Q: The target is an ABM domain-containing protein from Rhodopseudomonas: METDQARAIHLKLRCRGPDGQDLIDYLREAAPFYQELPGVTIRLLRNVERPGEFVEIVEYATREAFDADQIRIAEDQQMLKLLGRWRALLTDPPVVEHYEDISTSIG

The starting nanobody, numbered sequentially, is: QVQLVETGGGLVQAGGSLRLSCAASGRTFSIAAVAWFRQAPGTEREFVALIVLSVVPKYADSVKGRFVISRDNDKNMAYLQMNSLKSEDTAIYYCGAIPYGIGGKDEYGKDVNYWGQGTQVTVSS

This is the structural model for those sequences.
Amino acid sequence: METDQARAIHLKLRCRGPDGQDLIDYLREAAPFYQELPGVTIRLLRNVERPGEFVEIVEYATREAFDADQIRIAEDQQMLKLLGRWRALLTDPPVVEHYEDISTSIG
Amino acid sequence: QVQLVETGGGLVQAGGSLRLSCAASGRTFSIAAVAWFRQAPGTEREFVALIVLSVVPKYADSVKGRFVISRDNDKNMAYLQMNSLKSEDTAIYYCGAIPYGIGGKDEYGKDVNYWGQGTQVTVSS
Repeated sequence: METDQARAIHLKLRCRGPDGQDLIDYLREAAPFYQELPGVTIRLLRNVERPGEFVEIVEYATREAFDADQIRIAEDQQMLKLLGRWRALLTDPPVVEHYEDISTSIG
Repeated sequence: QVQLVETGGGLVQAGGSLRLSCAASGRTFSIAAVAWFRQAPGTEREFVALIVLSVVPKYADSVKGRFVISRDNDKNMAYLQMNSLKSEDTAIYYCGAIPYGIGGKDEYGKDVNYWGQGTQVTVSS
């Protein structure tokens, strides 16, 4: 069964500005709010070959965390404000990839 | 991948009702939301309704109070109940699957990763 399986969302981002400092500053403020929801963890990776391109990783420890965040993204007024600011930092819509954690399959 | 099949379209008189169904198959565990869009000839595909999980519906202003979206996640089904139909509702209706919503009222179509082939709804006077 896939219920309660850990999963991750990769958001591939192209930022305005020369090195994406505004995204870093945004997430310093926003990531604590994101992570108030139990089971949600934020990671940020910078592309070493293309500065200003990042992968924001949202890790969900359980299906319940994923579902709760999807509801928050849909209707929480503070989240909607934050997401508006986040989008304004990007030159393009994010590329979204959805992963399940299958690390137990490899021992 | 996710495959979507719409059913329930047809010809109906103005003021009547119709219920559309969207059956999802494949890797359906990753679908956060299901949406309905519609497209009349010569127009762009327009948002009609979506539902996040089975609990947060959203509607275009033109259909509020007349259409009801619902979803049965266990059966991988979504439904659009269309009441008080008008000739302006004539269109091909598409269901779309949203594996992960990133929000924003102007961007629902950009969140759709998979589309069905559509079902025709024709409302006659």

A: All structures and effects here are computed predictions, and none is confirmed by experiment.

Q: Binder Y100 lies against target I9, Y60, F66, Q70 and V96 and hydrogen-bonds to Y60. Binder I102 touches target W86 and P94, with a backbone hydrogen bond to R87. What does Y100F/I102R do?

A: It is predicted to impair binding severely, leaving no reliable pose. Losing the tyrosine hydroxyl or putting a charge on a hydrophobic patch could each be responsible.

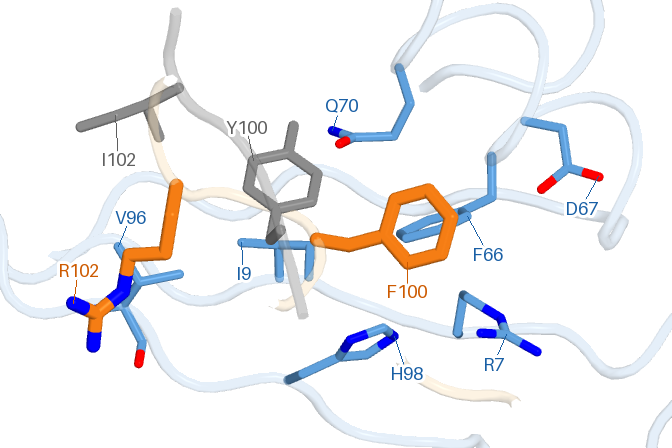
Y100F/I102R overlaid on the starting pose near target I9, F66, Q70 and V96, with old side chains gray, new ones orange and target residues blue. Dashes in these pictures mark polar contacts in a single prediction; the discussion ignores those that don't recur across predictions.

Q: Binder V56 touches target I71 and E75, and the binder's G103 backbone hydrogen-bonds to target R87. How about V56W/G103E?

A: Predicted affinity is far lower, and the nanobody's placement becomes uncertain. Tryptophan may be too bulky, or the CDR3 loop may need glycine's flexibility at 103.

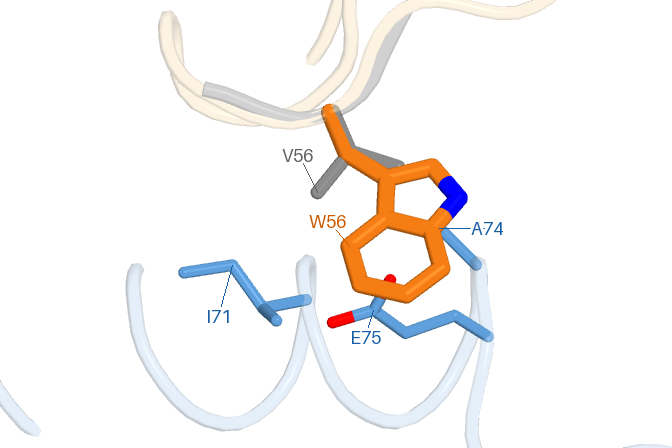
V56W overlaid on the starting pose beside target I71, A74 and E75.

Q: F29D/V56A shrinks that same valine and replaces binder F29, whose backbone bonds to target R63. What happens?

A: Binding is predicted to suffer greatly, with no dependable pose. Alanine may give up useful packing, though the aspartate could also be at fault.

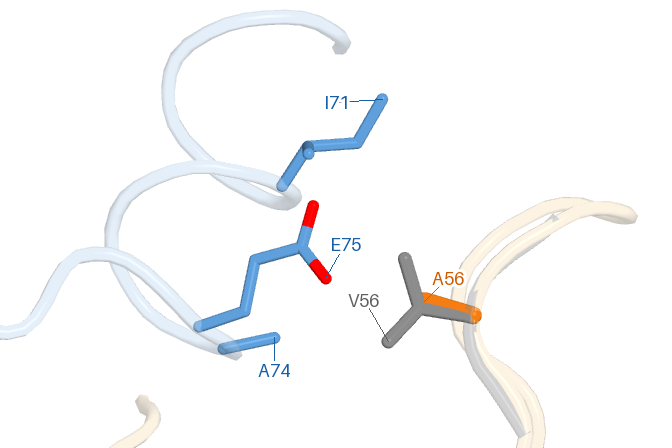
V56A overlaid on the starting pose beside target I71, A74 and E75.

Q: And V56F/G101S, which also changes the binder glycine whose backbone bonds to target Q70?

A: This mutant has much lower predicted affinity and no convincing pose. Position 56 may prefer valine's size, but each replacement comes with another substitution.

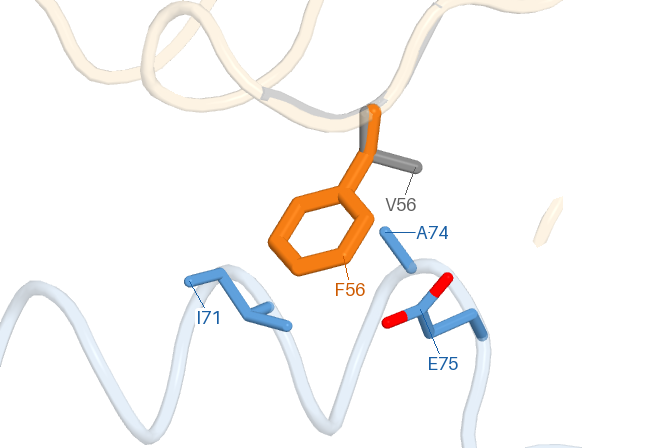
V56F overlaid on the starting pose beside target I71, A74 and E75.

Q: Binder S30 only grazes target R7 and H98, as binder P99 does target F66 and H98. What about S30D/P99L?

A: The pair is predicted to improve binding and becomes the baseline. Binder D30 forms a salt bridge with target R7, while binder L99 and F29 settle against target H98 and R63, respectively. Charge pairing and added packing may both contribute.

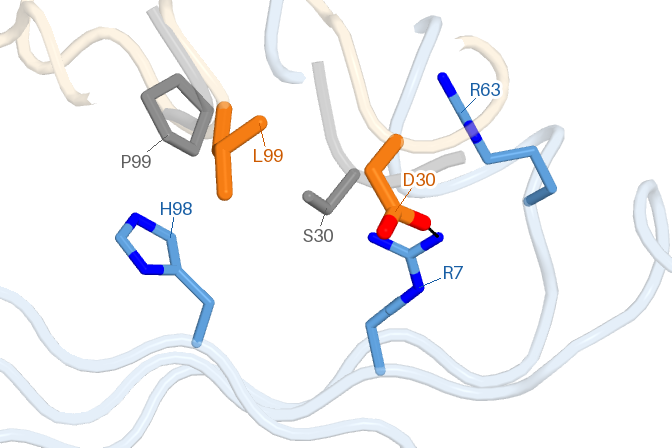
S30D/P99L with target R7, R63 and H98.

Q: Binder F29 now touches target E2, T3 and R63, and binder G101 still bonds to target Q70. How does F29E/G101K fare?

A: Predicted affinity drops sharply, and no trustworthy pose emerges. Glutamate might be repelled by target E2, or lysine might sit poorly beside the target helix.

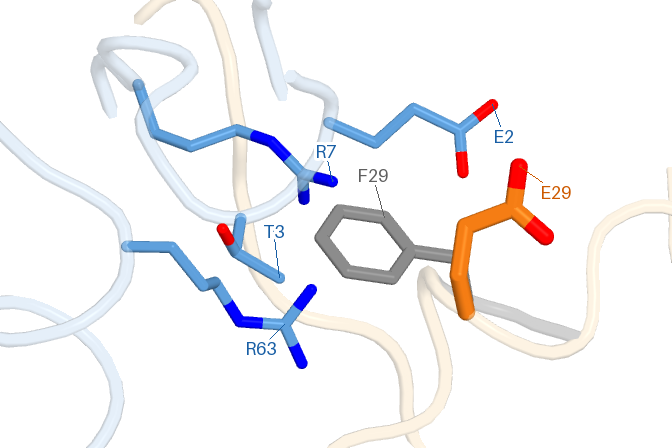
F29E overlaid on the baseline pose near target E2, T3, R7 and R63.

Q: Binder V52 rests on target Q70 and A74, and binder N113 brushes target H98. What follows from V52L/N113F?

A: It is predicted to impair binding heavily. Either larger side chain could crowd the interface, but there is no reliable pose to check.

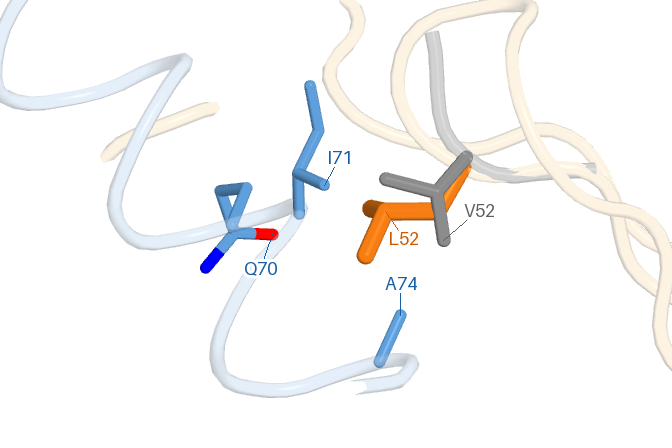
V52L overlaid on the baseline pose near target Q70, I71 and A74.

Q: D30Q/K110F replaces the binder aspartate paired with target R7 and a lysine lying on target P93. What is the effect?

A: Predicted affinity is much lower, with the binding geometry unresolved. Glutamine cannot keep the salt bridge, a plausible cost, although the phenylalanine may matter too.

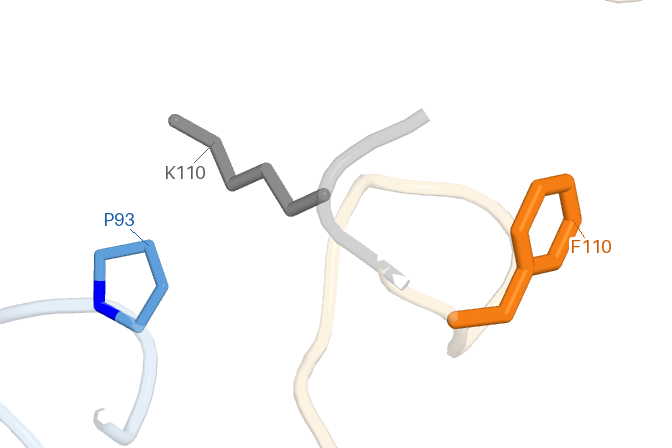
K110F overlaid on the baseline pose beside target P93.

Q: Binder R27 forms a salt bridge with target E100, and binder G104 hardly reaches target R87. What about R27S/G104E?

A: Modelled binding is far weaker, and the pose is uncertain. The cause may be the lost charge pair or a less flexible loop.

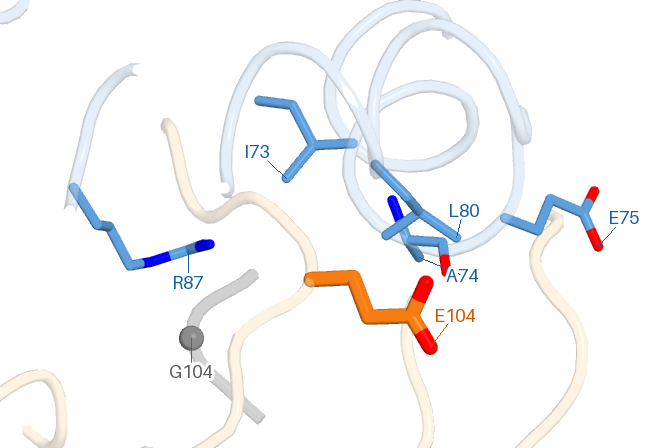
G104E overlaid on the baseline pose near target I73, E75, L80 and R87.

Q: Binder A32 sits against target F66 and Q70. What does A32S/G104R do, again replacing the glycine near target R87?

A: Predicted affinity is essentially unchanged, so the baseline stays. Binder S32 hydrogen-bonds to target Q70 but loses the packing on F66, perhaps an even trade. Binder R104 only skims target R87, P93 and P94.

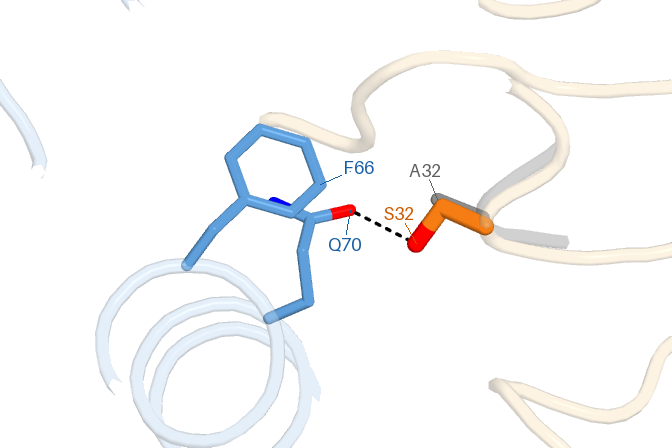
A32S with target F66 and Q70.

Q: G101F/K110E changes the binder residues that meet target Q70 and P93, respectively. How does it compare?

A: Predicted affinity is higher, and both substitutions join the baseline. Binder F101 keeps the backbone bond and adds packing on target I73 and A74, while binder E110 still touches target P93. Covering that hydrophobic patch plausibly helps, though neither substitution is isolated. Meanwhile, binder V56 leaves target I71, and binder K105 nears the like-charged target R87.

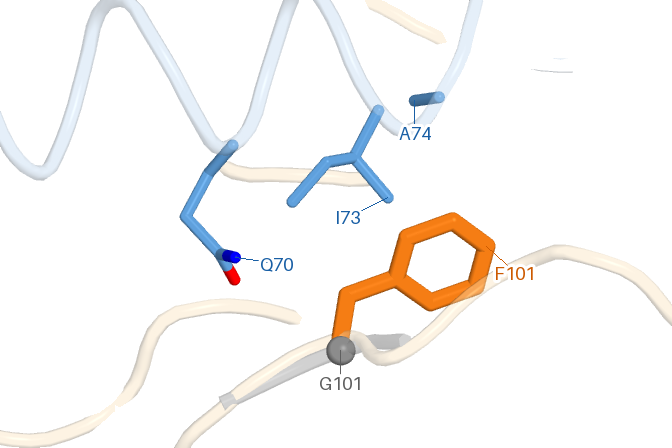
G101F with target Q70, I73 and A74.

Q: What about A32S/D106E? Binder A32 still touches target F66 and Q70, while binder D106 has no consistent target contact.

A: This mutant is predicted to improve binding and is carried forward. Here binder S32 bonds to target Q70 while also retaining F66, which may explain the gain, although binder I102 loses a contact with target V96. Binder E106 makes no lasting contact, but an indirect contribution is possible.

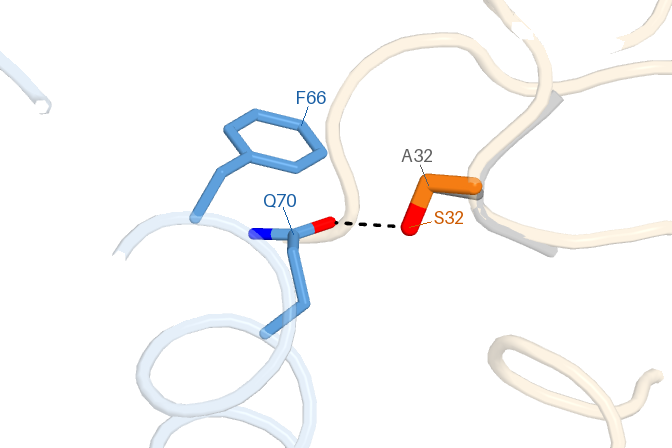
A32S with target F66 and Q70.

Q: R27Y/F101A replaces the binder's partner for target E100 and its ring on target I73 and A74. What results?

A: Predicted affinity falls steeply. Binder Y27 finds no stable partner, and A101 keeps only its backbone bond to target Q70. Binder Y100 and G104 also lose contacts with target V96 and R87, respectively. The missing salt bridge and packing may both count.

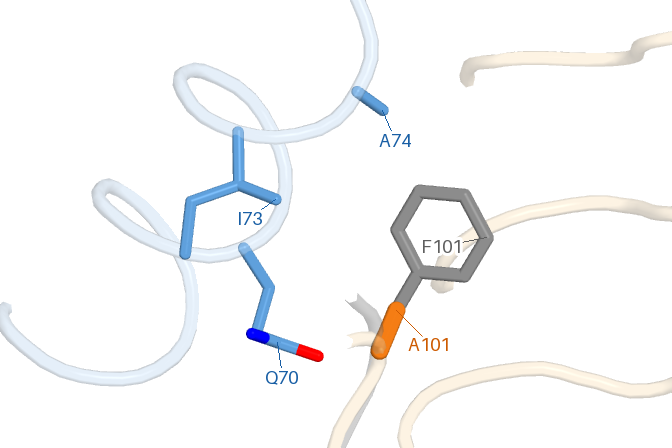
F101A with target Q70, I73 and A74.

Q: Binder F29 bonds through its backbone to target R63, and binder I102 leans on target W86. And F29S/I102L?

A: Predicted binding is about the same, and the baseline is kept. Binder S29 preserves the bond, which needs no particular side chain. Binder L102 exchanges target W86 for glancing contacts, including L11 and P94, apparently at little net cost.

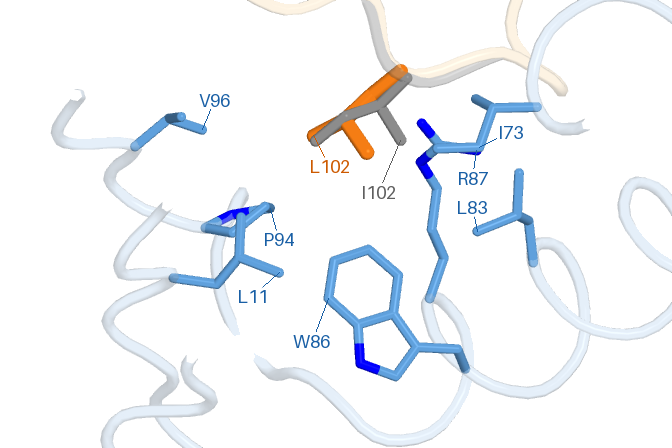
I102L with target L11, I73, W86, R87, P94 and V96.

Q: Binder I31 lightly touches target R63, while binder F101 covers target I73 and A74. What does I31D/F101L do?

A: It is predicted to impair binding. Binder L101 retains the same partners, and D31 rests on target R63 and pairs with R7. However, binder D30 and R27 both lose their salt bridges, so the new pairing may displace a better arrangement. Leucine could also fill the patch less well.

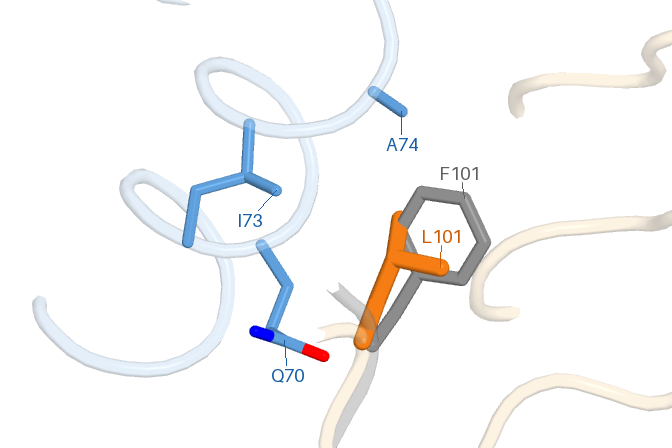
F101L with target Q70, I73 and A74.

Q: Binder V55 contacts target I71, on the same helix that binder F101 touches. How does V55F/F101G fare?

A: Predicted affinity is far lower, with no credible pose. Glycine gives up the ring's packing, but earlier baselines dock with G101, so bulk at 55 probably contributes.

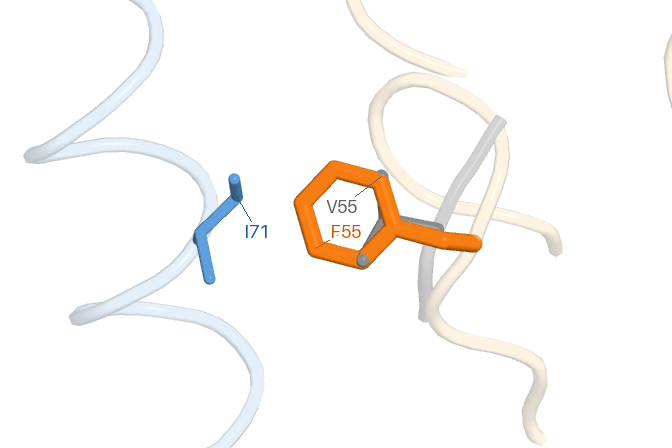
V55F overlaid on the baseline pose beside target I71.

Q: Y100L/G103S alters the binder tyrosine nestled among target I9, Y60, F66, Q70 and V96, and a glycine bonded to target R87. What happens?

A: The pair is predicted to impair binding greatly. Binder L100 reaches only target I9 and F66, and binder S103 loses the backbone bond. Neighboring contacts with target H98 and W86 also vanish, suggesting that CDR3 sits less snugly.

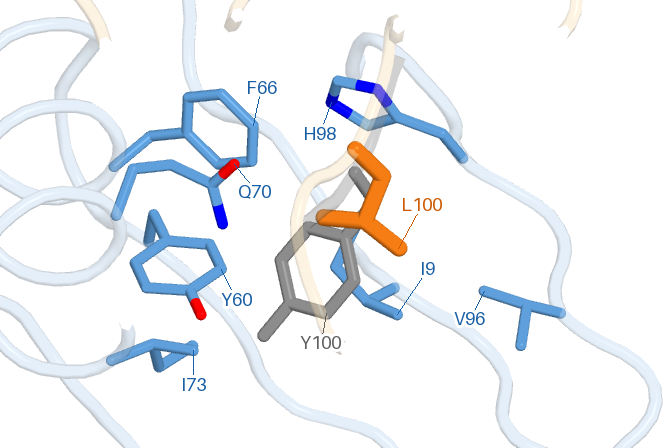
Y100L with target I9, Y60, F66, Q70 and V96.

Q: Which design comes out best overall?

A: The one carrying S30D/A32S/P99L/G101F/D106E/K110E, with a confidently modelled interface and far higher predicted affinity than the start: QVQLVETGGGLVQAGGSLRLSCAASGRTFDISAVAWFRQAPGTEREFVALIVLSVVPKYADSVKGRFVISRDNDKNMAYLQMNSLKSEDTAIYYCGAILYFIGGKEEYGEDVNYWGQGTQVTVSS

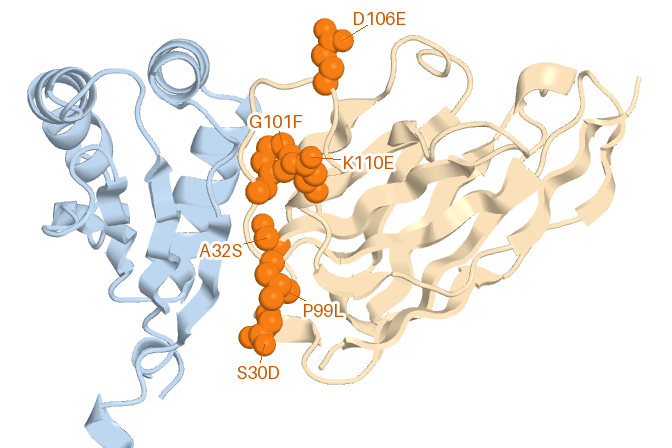
The final complex, with the target pale blue, the binder pale orange and the substituted side chains as orange spheres.

Q: What does this target want from a binder?

A: The predictions favor a hydrophobic CDR3 core: leucine at 99 on target H98, tyrosine at 100 bonding to target Y60, and phenylalanine at 101 over target I73 and A74. Isoleucine or leucine appears acceptable at 102, followed by glycine at 103 for the backbone bond to target R87.

In CDR1, they favor arginine at 27 and aspartate at 30, opposite target E100 and R7, with a small hydrogen-bonding serine at 32 facing target Q70. In CDR2, compact valines at 52, 55 and 56 suit the target helix from Q70 to E75.

They argue against enlarging those valines, shrinking the aromatics at 100 and 101, putting positive charge at 101 or 102, or disturbing the salt bridges. Because the substitutions come in pairs, each single-position preference remains an inference.